Student: The target is an isochorismatase-like domain-containing protein from Enterococcus, and the site mixes greasy side chains with lysines and amides. How does a 65-residue minibinder cover the nonpolar parts while giving the polar groups partners?

Target sequence: MSKSALLVVDVQTGTIAPLIGKEPFLKNVNAVIDQFHKKRLPVVLIKKAGYGELSPKLHQEACDLVVTKVQMNTFKAAEFKTLMEENDFENFVVVGLMSNACVQATCKGALAEGFPVTLIEDAHDSVLKPIRNIWNKKLKNAGVMTMTTKEYIEKLKKE

Starting design: MSKDLDEDKRELLEILLRIAPRLGGDPELIRLVIRFFRQQVGDDDDDDDDDDEFYYFDRLIVFLI

The predicted pose of the binder on its target:
Amino acid sequence: MSKSALLVVDVQTGTIAPLIGKEPFLKNVNAVIDQFHKKRLPVVLIKKAGYGELSPKLHQEACDLVVTKVQMNTFKAAEFKTLMEENDFENFVVVGLMSNACVQATCKGALAEGFPVTLIEDAHDSVLKPIRNIWNKKLKNAGVMTMTTKEYIEKLKKE
Amino acid sequence: MSKDLDEDKRELLEILLRIAPRLGGDPELIRLVIRFFRQQVGDDDDDDDDDDEFYYFDRLIVFLI
Repeated sequence: MSKSALLVVDVQTGTIAPLIGKEPFLKNVNAVIDQFHKKRLPVVLIKKAGYGELSPKLHQEACDLVVTKVQMNTFKAAEFKTLMEENDFENFVVVGLMSNACVQATCKGALAEGFPVTLIEDAHDSVLKPIRNIWNKKLKNAGVMTMTTKEYIEKLKKE
Repeated sequence: MSKDLDEDKRELLEILLRIAPRLGGDPELIRLVIRFFRQQVGDDDDDDDDDDEFYYFDRLIVFLI
């Protein structure tokens, strides 16, 4: 059975503050988190140093893993490398902030490390409306699997 | 297909051109906006980890709008 890990990238008080439409974004992120908890699959909450605490609106549970990084690419962070050594993650599902920054760098990082990666198209965001759309298409063209929150949850329920 | 991606690129350019005058003609900020646009719309594989200015630009944009 495939062991997916959810990467919740940089959903923090400082990163979410400038977003327009934060409630639909958070709803989608939390819907994926809830499914991972229900399936007892790992949730990794990632903090970028300097952007505040994890958002208190995340459906965080005590069993969730937490990683702090200074890099945009999660796969270059020492704490995440240690986590990879301790866990047998087989593929990654990515949600979080920002589409054009840490999200895209983390997706590309997963591909560079040889992992399959799924980006949830409507569970990442940016400050300007077309940026998310551009990066969904660019990352799909680069080999990232993309699907909506609804599609992904339906896929998980069938497994 | 590529038409839909080109439409998103045009929309981004239009937004950036609308906010550019608010930079007060500062050539450093204008160059930053142009670099930011190129990073979003380009097909280059040369994106690397030294692009930390992405988060700085996002904060600047929110301040301007």

Tutor: At the start, the binder's first helix lies against target Leu128, Pro130, Ile131 and Ile134. Its second hydrogen-bonds to target Trp135 and Lys138, and its third reaches target Lys48, Tyr51, Met98 and Val127. Every structure and outcome here is a computed prediction, and none comes from an assay.

Student: What happens with D52E in the binder's third helix?

Tutor: It is predicted to be tolerated, with no real change, so the starting design remains the current lead. Binder Asp52 only grazes target Lys48, and the longer glutamate keeps the charge but finds no lasting partner.

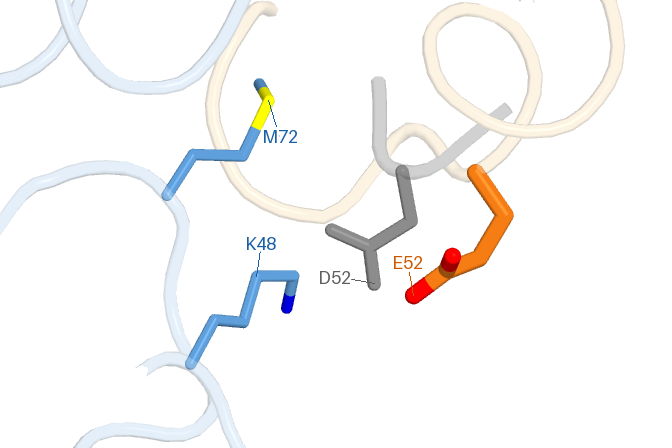
D52E is shown near target Lys48 and Met72, with the old side chain gray, the new one orange and target residues blue. The close-ups each come from a single predicted structure, whose polar contacts are dashed; the text counts only contacts that most of the models share.

Student: And I15L+R59Q?

Tutor: This mutant ranks about level and is not kept. In the first helix, binder Ile15 touches target Leu128 and Pro130, whereas leucine touches only Pro130. In the third, glutamine gives up binder Arg59's faint contact with target Tyr51. Neither lost contact seems to matter much.

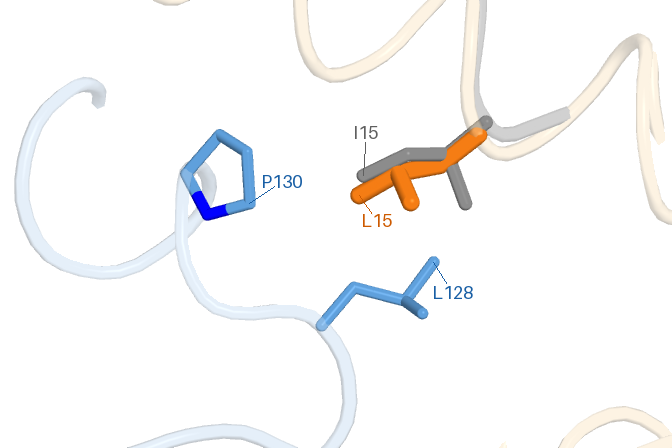
I15L is shown beside target Leu128 and Pro130.

Student: What about I15Q+Q40N?

Tutor: The pair ranks better and becomes the current lead. Binder Gln15 keeps the contact with target Pro130 but drops Leu128. In the second helix, binder Asn40 does with a shorter amide what glutamine did, hydrogen-bonding to target Trp135 and, through its backbone, to Lys138. These contacts don't explain the gain, and neither substitution can take the credit alone.

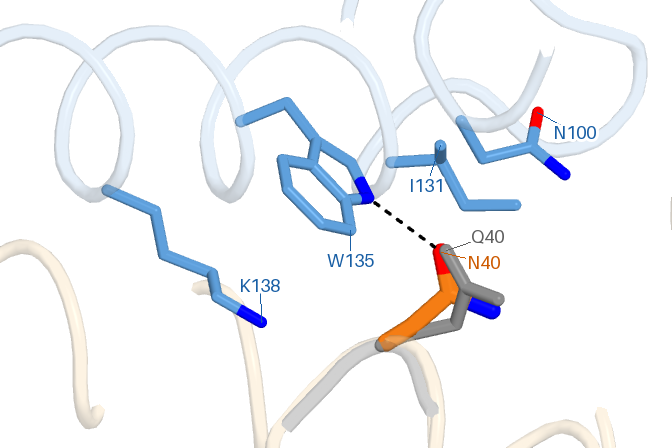
Q40N is shown among target Asn100, Ile131, Trp135 and Lys138.

Student: How does F36I fare, also in the second helix?

Tutor: It is far more likely to bind, by the model, and is carried forward. Binder Phe36 rests against target Ile131, while isoleucine has no persistent contact with the target. Elsewhere, binder Gln39 gains hydrogen bonds to target Asn100, including its backbone, and binder Lys9 meets target Ile134, although binder Phe54 leaves target Met72 and Asn100. Removing the bulky ring plausibly lets the helix settle where its amides can pair.

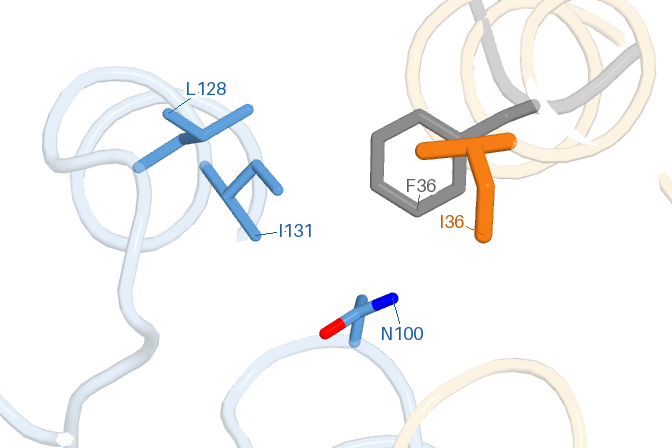
F36I is shown near target Asn100, Leu128 and Ile131.

Student: What does D58A do in the third helix?

Tutor: The mutant ranks far worse. Binder Asp58 lies against target Met98 and Val127, and alanine keeps Val127 but trades Met98 for Pro18. Binder Gln39 and Asn40 also lose their hold on target Asn100. The aspartate may help position the whole binder, even without a salt bridge to the target.

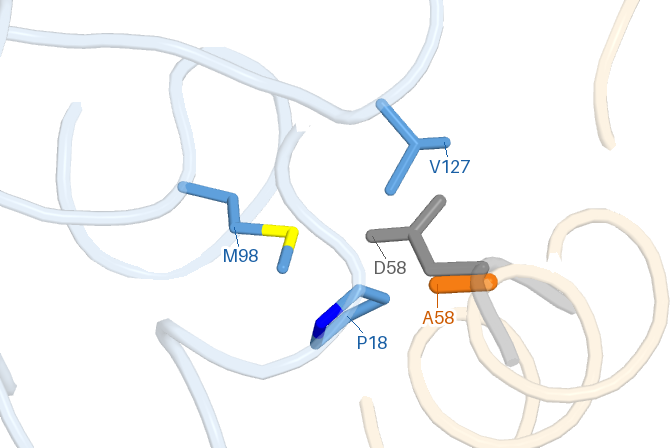
D58A is shown with target Pro18, Met98 and Val127.

Student: And D48E+Y55F?

Tutor: Together they are predicted to be damaging. Binder residue 48, in the acidic loop, only brushes target Met72 in either form. In the third helix, binder Phe55 touches the same target residues as the tyrosine: Thr15, Lys48, Tyr51 and Met98. A hydroxyl might suit that partly polar pocket, but the contacts show no clear cause.

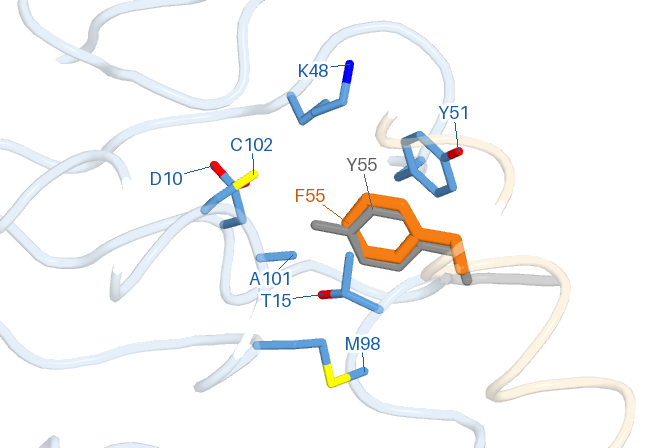
Y55F is shown with target residues including Asp10, Thr15, Lys48, Tyr51 and Met98.

Student: What about D48E+D51S, both in that loop?

Tutor: The ranking is essentially unchanged, and the current lead stays. Binder Glu48 has no stable partner. Binder Asp51 forms a salt bridge with target Lys48 and touches Met72 and Ala101, while serine merely skims Met72, so the bridge looks dispensable. Since D48E is tolerated here, Y55F is the likelier cause of the previous loss.

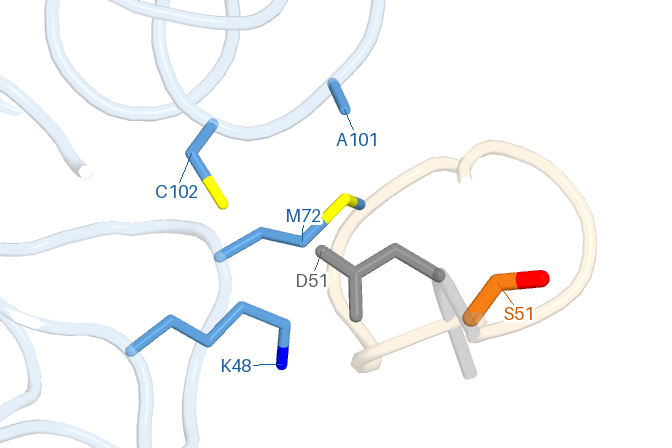
D51S is shown near target Lys48, Met72, Ala101 and Cys102.

Student: What comes of K9Q in the first helix?

Tutor: It is predicted to be advantageous and joins the current lead. Lysine and glutamine both lean on target Ile134. Nearby, binder Asp6 gains a salt bridge to target Lys137, while binder Leu5 leaves Ile134 and Lys137. Removing a positive charge may suit a target helix that carries lysines of its own.

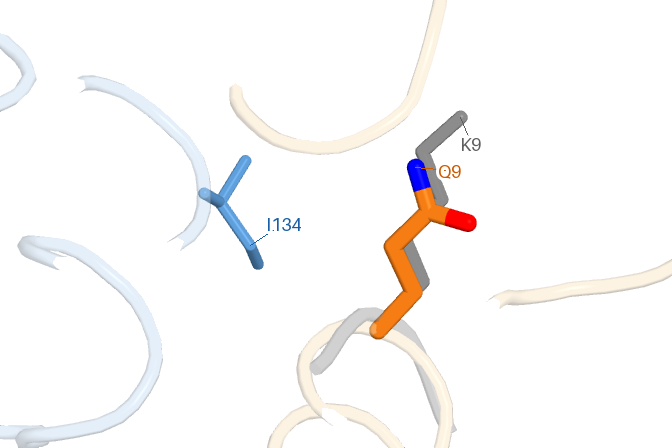
K9Q is shown against target Ile134.

Student: And D8E+Q15R, along the same helix?

Tutor: By the model, this mutant is less likely to bind. Binder Glu8 preserves the aspartate's hydrogen bond to target Asn133 and its contact with Ile134. Binder Gln15 touches target Leu128 as well as Pro130 in the current lead, but arginine keeps only Pro130. Added positive charge could be unwelcome, though the two substitutions can't be separated.

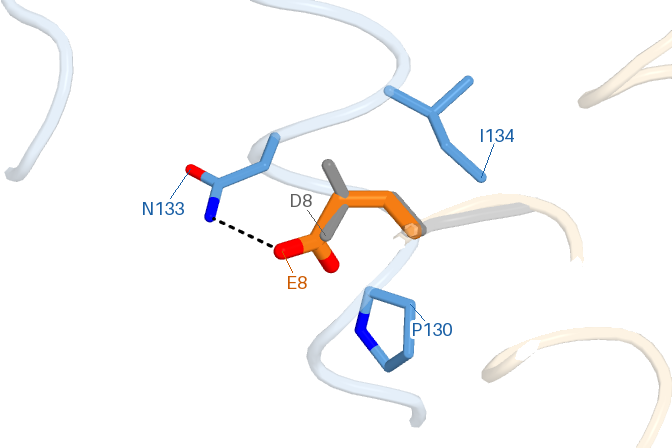
D8E is shown beside target Pro130, Asn133 and Ile134.

Student: How does D52P do?

Tutor: It ranks far worse. Binder Asp52 now hydrogen-bonds to target Tyr51, and proline makes no lasting contact. The hydrogen bond from binder Gln39 to the side chain of target Asn100 also goes. Glutamate was tolerated earlier without a partner, so proline's rigid backbone may matter too, by shifting the start of the third helix.

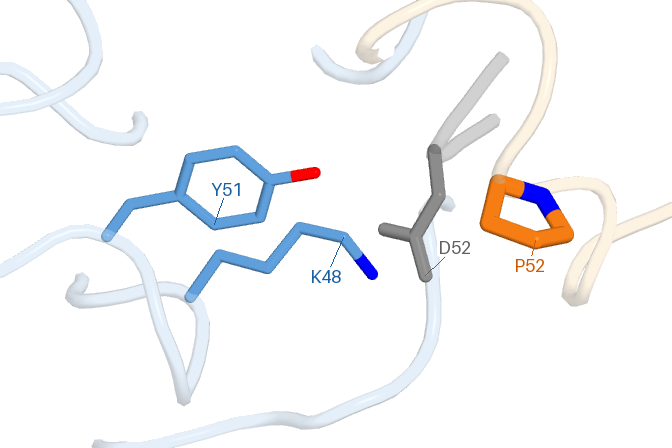
D52P is shown near target Lys48 and Tyr51.

Student: What about F54L+R59F in that helix?

Tutor: The pair is predicted to be damaging. Binder Phe54 and Arg59 have only glancing contacts, whereas Leu54 settles against target Ala101 and Phe59 against target Pro18 and Tyr51. Binder Tyr55 even regains a hydrogen bond to target Asp10 that the starting design had. However, binder Leu16 leaves target Leu128, and binder Asp51 leaves Ala101. The new contacts may come at the expense of the overall fit.

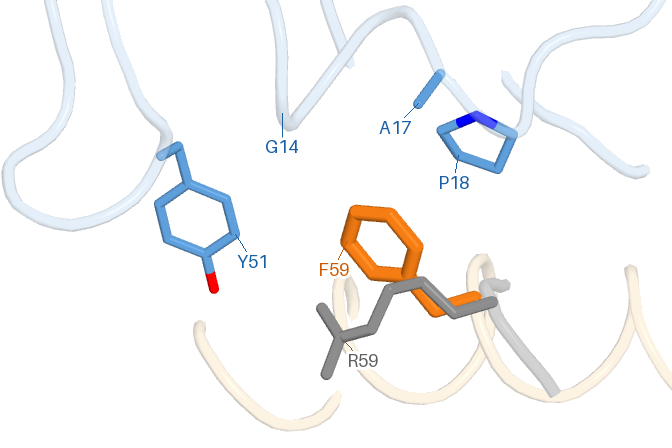
R59F is shown with target Gly14, Ala17, Pro18 and Tyr51.

Student: And D46P, in the acidic loop?

Tutor: That mutant ranks worse. Binder Asp46 has no regular partner, and proline reaches target Gln104. Meanwhile, binder Asn40 loses target Asn100, and binder Asp51 loses target Ala101. Stiffening the loop or removing its charge may disturb the neighbouring contacts.

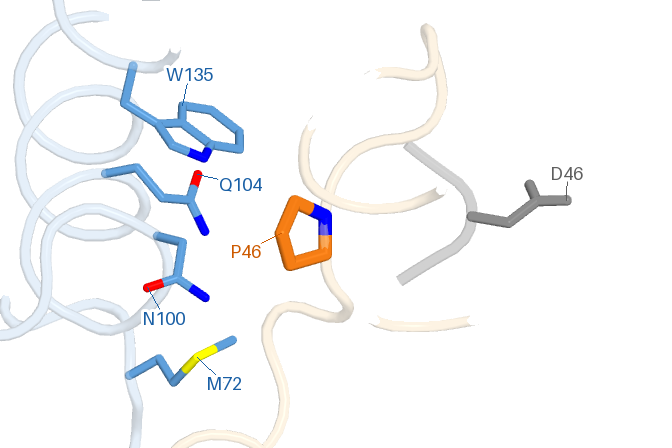
D46P is shown near target Met72, Asn100, Gln104 and Trp135, with the old binder overlaid on the new pose.

Student: What happens with E11A+D46P?

Tutor: This too is less likely to bind, by the model. In the first helix, binder Ala11 touches target Pro130 just as glutamate does. Binder Pro46 now meets target Trp135, and binder Gln39 loses its bond to the backbone of target Asn100. D46P is damaging alone, so E11A need not be at fault.

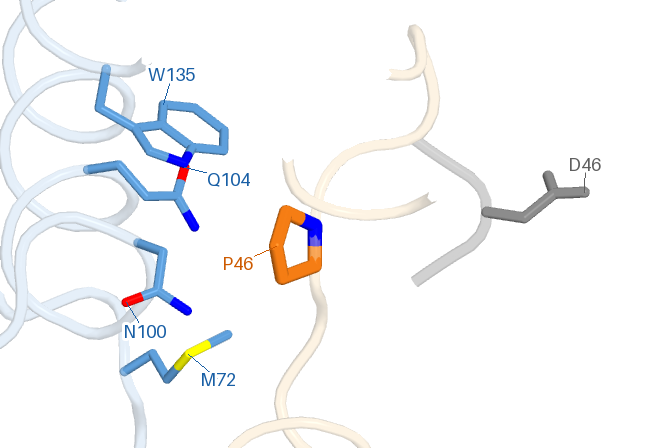
D46P is shown near target Met72, Asn100, Gln104 and Trp135, with the old binder superimposed on this mutant's pose.

Student: What does Q39L do in the second helix?

Tutor: It is predicted to be severely damaging. Binder Gln39 hydrogen-bonds to both the side chain and backbone of target Asn100. Leucine's hydrocarbon side chain cannot, and the residue instead bonds through its backbone to target Lys138. Binder Asn40 also leaves Asn100, which suggests that the glutamine anchors this region.

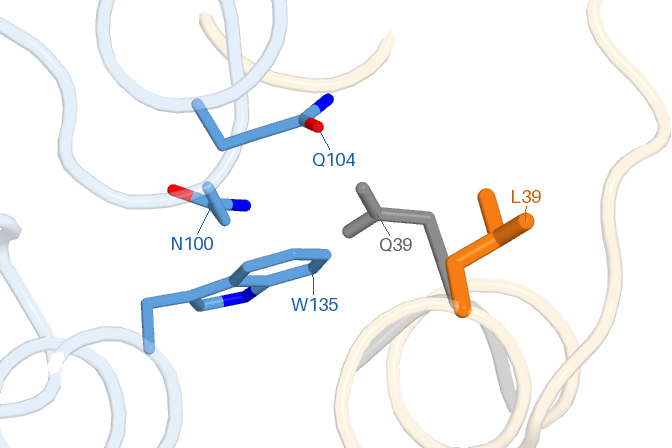
Q39L is shown with target Asn100, Gln104 and Trp135.

Student: And N40E next door?

Tutor: It ranks far worse. Like the asparagine, binder Glu40 touches target Asn100 and Ile131 and hydrogen-bonds to Trp135. It adds a hydrogen bond to Asn100 but loses the backbone link to target Lys138, and binder Gln39 loses its bonds to Asn100. Glutamine, of similar length, served here earlier, so the charge or competition with Gln39 may be the trouble.

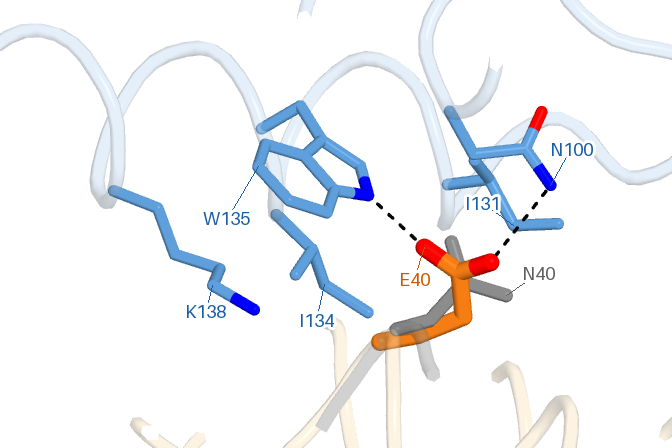
N40E is shown among target Asn100, Ile131, Ile134, Trp135 and Lys138.

Student: How does D58A fare now that the current lead carries K9Q?

Tutor: It is predicted to be damaging again, though less sharply. Binder Ala58 once more swaps target Met98 for Pro18, and binder Gln39 and Asn40 lose contacts with target Asn100. Binder Phe54 moves against target Met98, Asn100 and Val127, apparently without making up the loss.

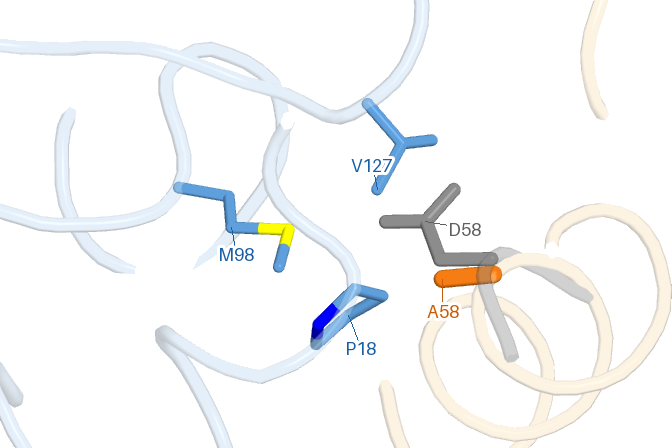
D58A is shown beside target Pro18, Met98 and Val127.

Student: And Q39L+D52E?

Tutor: By the model, this mutant is far less likely to bind. Binder Leu39 again forfeits the hydrogen bonds to target Asn100, and binder Glu52 only grazes target Tyr51, to which the aspartate is hydrogen-bonded. Q39L alone is enough for a loss this large.

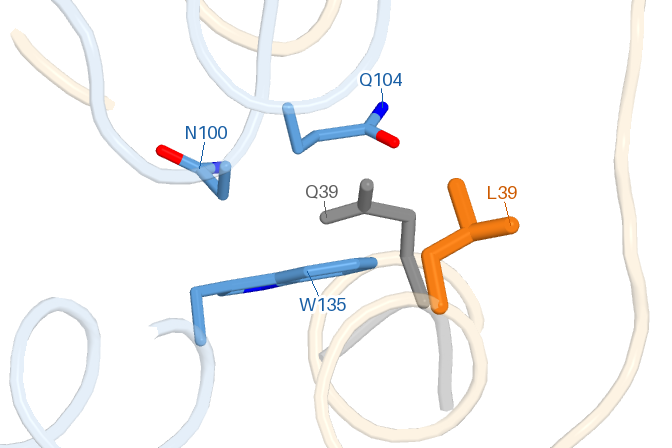
Q39L is shown near target Asn100, Gln104 and Trp135.

Student: Which design comes out best overall?

Tutor: The one carrying K9Q+I15Q+F36I+Q40N. It ranks far better than the start, and its interface is predicted with confidence.

Final design: MSKDLDEDQRELLEQLLRIAPRLGGDPELIRLVIRIFRQNVGDDDDDDDDDDEFYYFDRLIVFLI

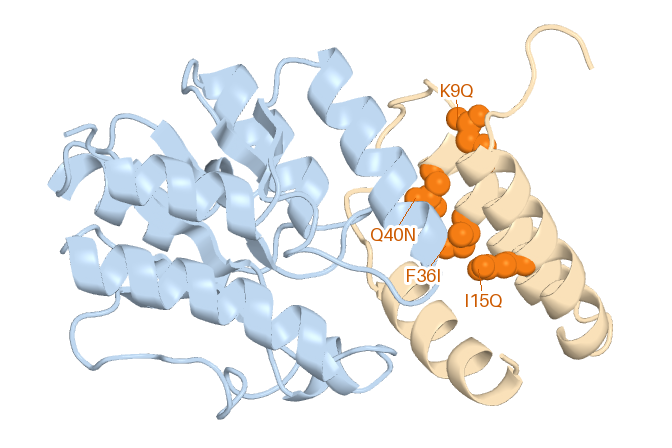
The final complex is shown with the target pale blue, the binder pale orange and the side chains that differ from the start as orange spheres.

Student: So what does this target want from a binder?

Tutor: The predictions favor neutral amides at binder positions 39 and 40, with glutamine pairing with target Asn100 and asparagine with target Trp135. They prefer isoleucine to phenylalanine at binder position 36, and glutamine to lysine at position 9, near target Ile134 and Lys137. In the third helix, they favor keeping binder Asp58 against target Met98 and Val127, and probably Tyr55 in its partly polar pocket.

Binder Leu12, Leu16 and Ile61 supply nonpolar cover around target Leu128, although no mutant tests them. The substitutions to avoid are leucine at binder position 39, glutamate at 40, alanine at 58, and proline at 46 or 52. Several mutants gain nonpolar contacts yet rank worse, and many of the losses coincide with a loosened hold on target Asn100.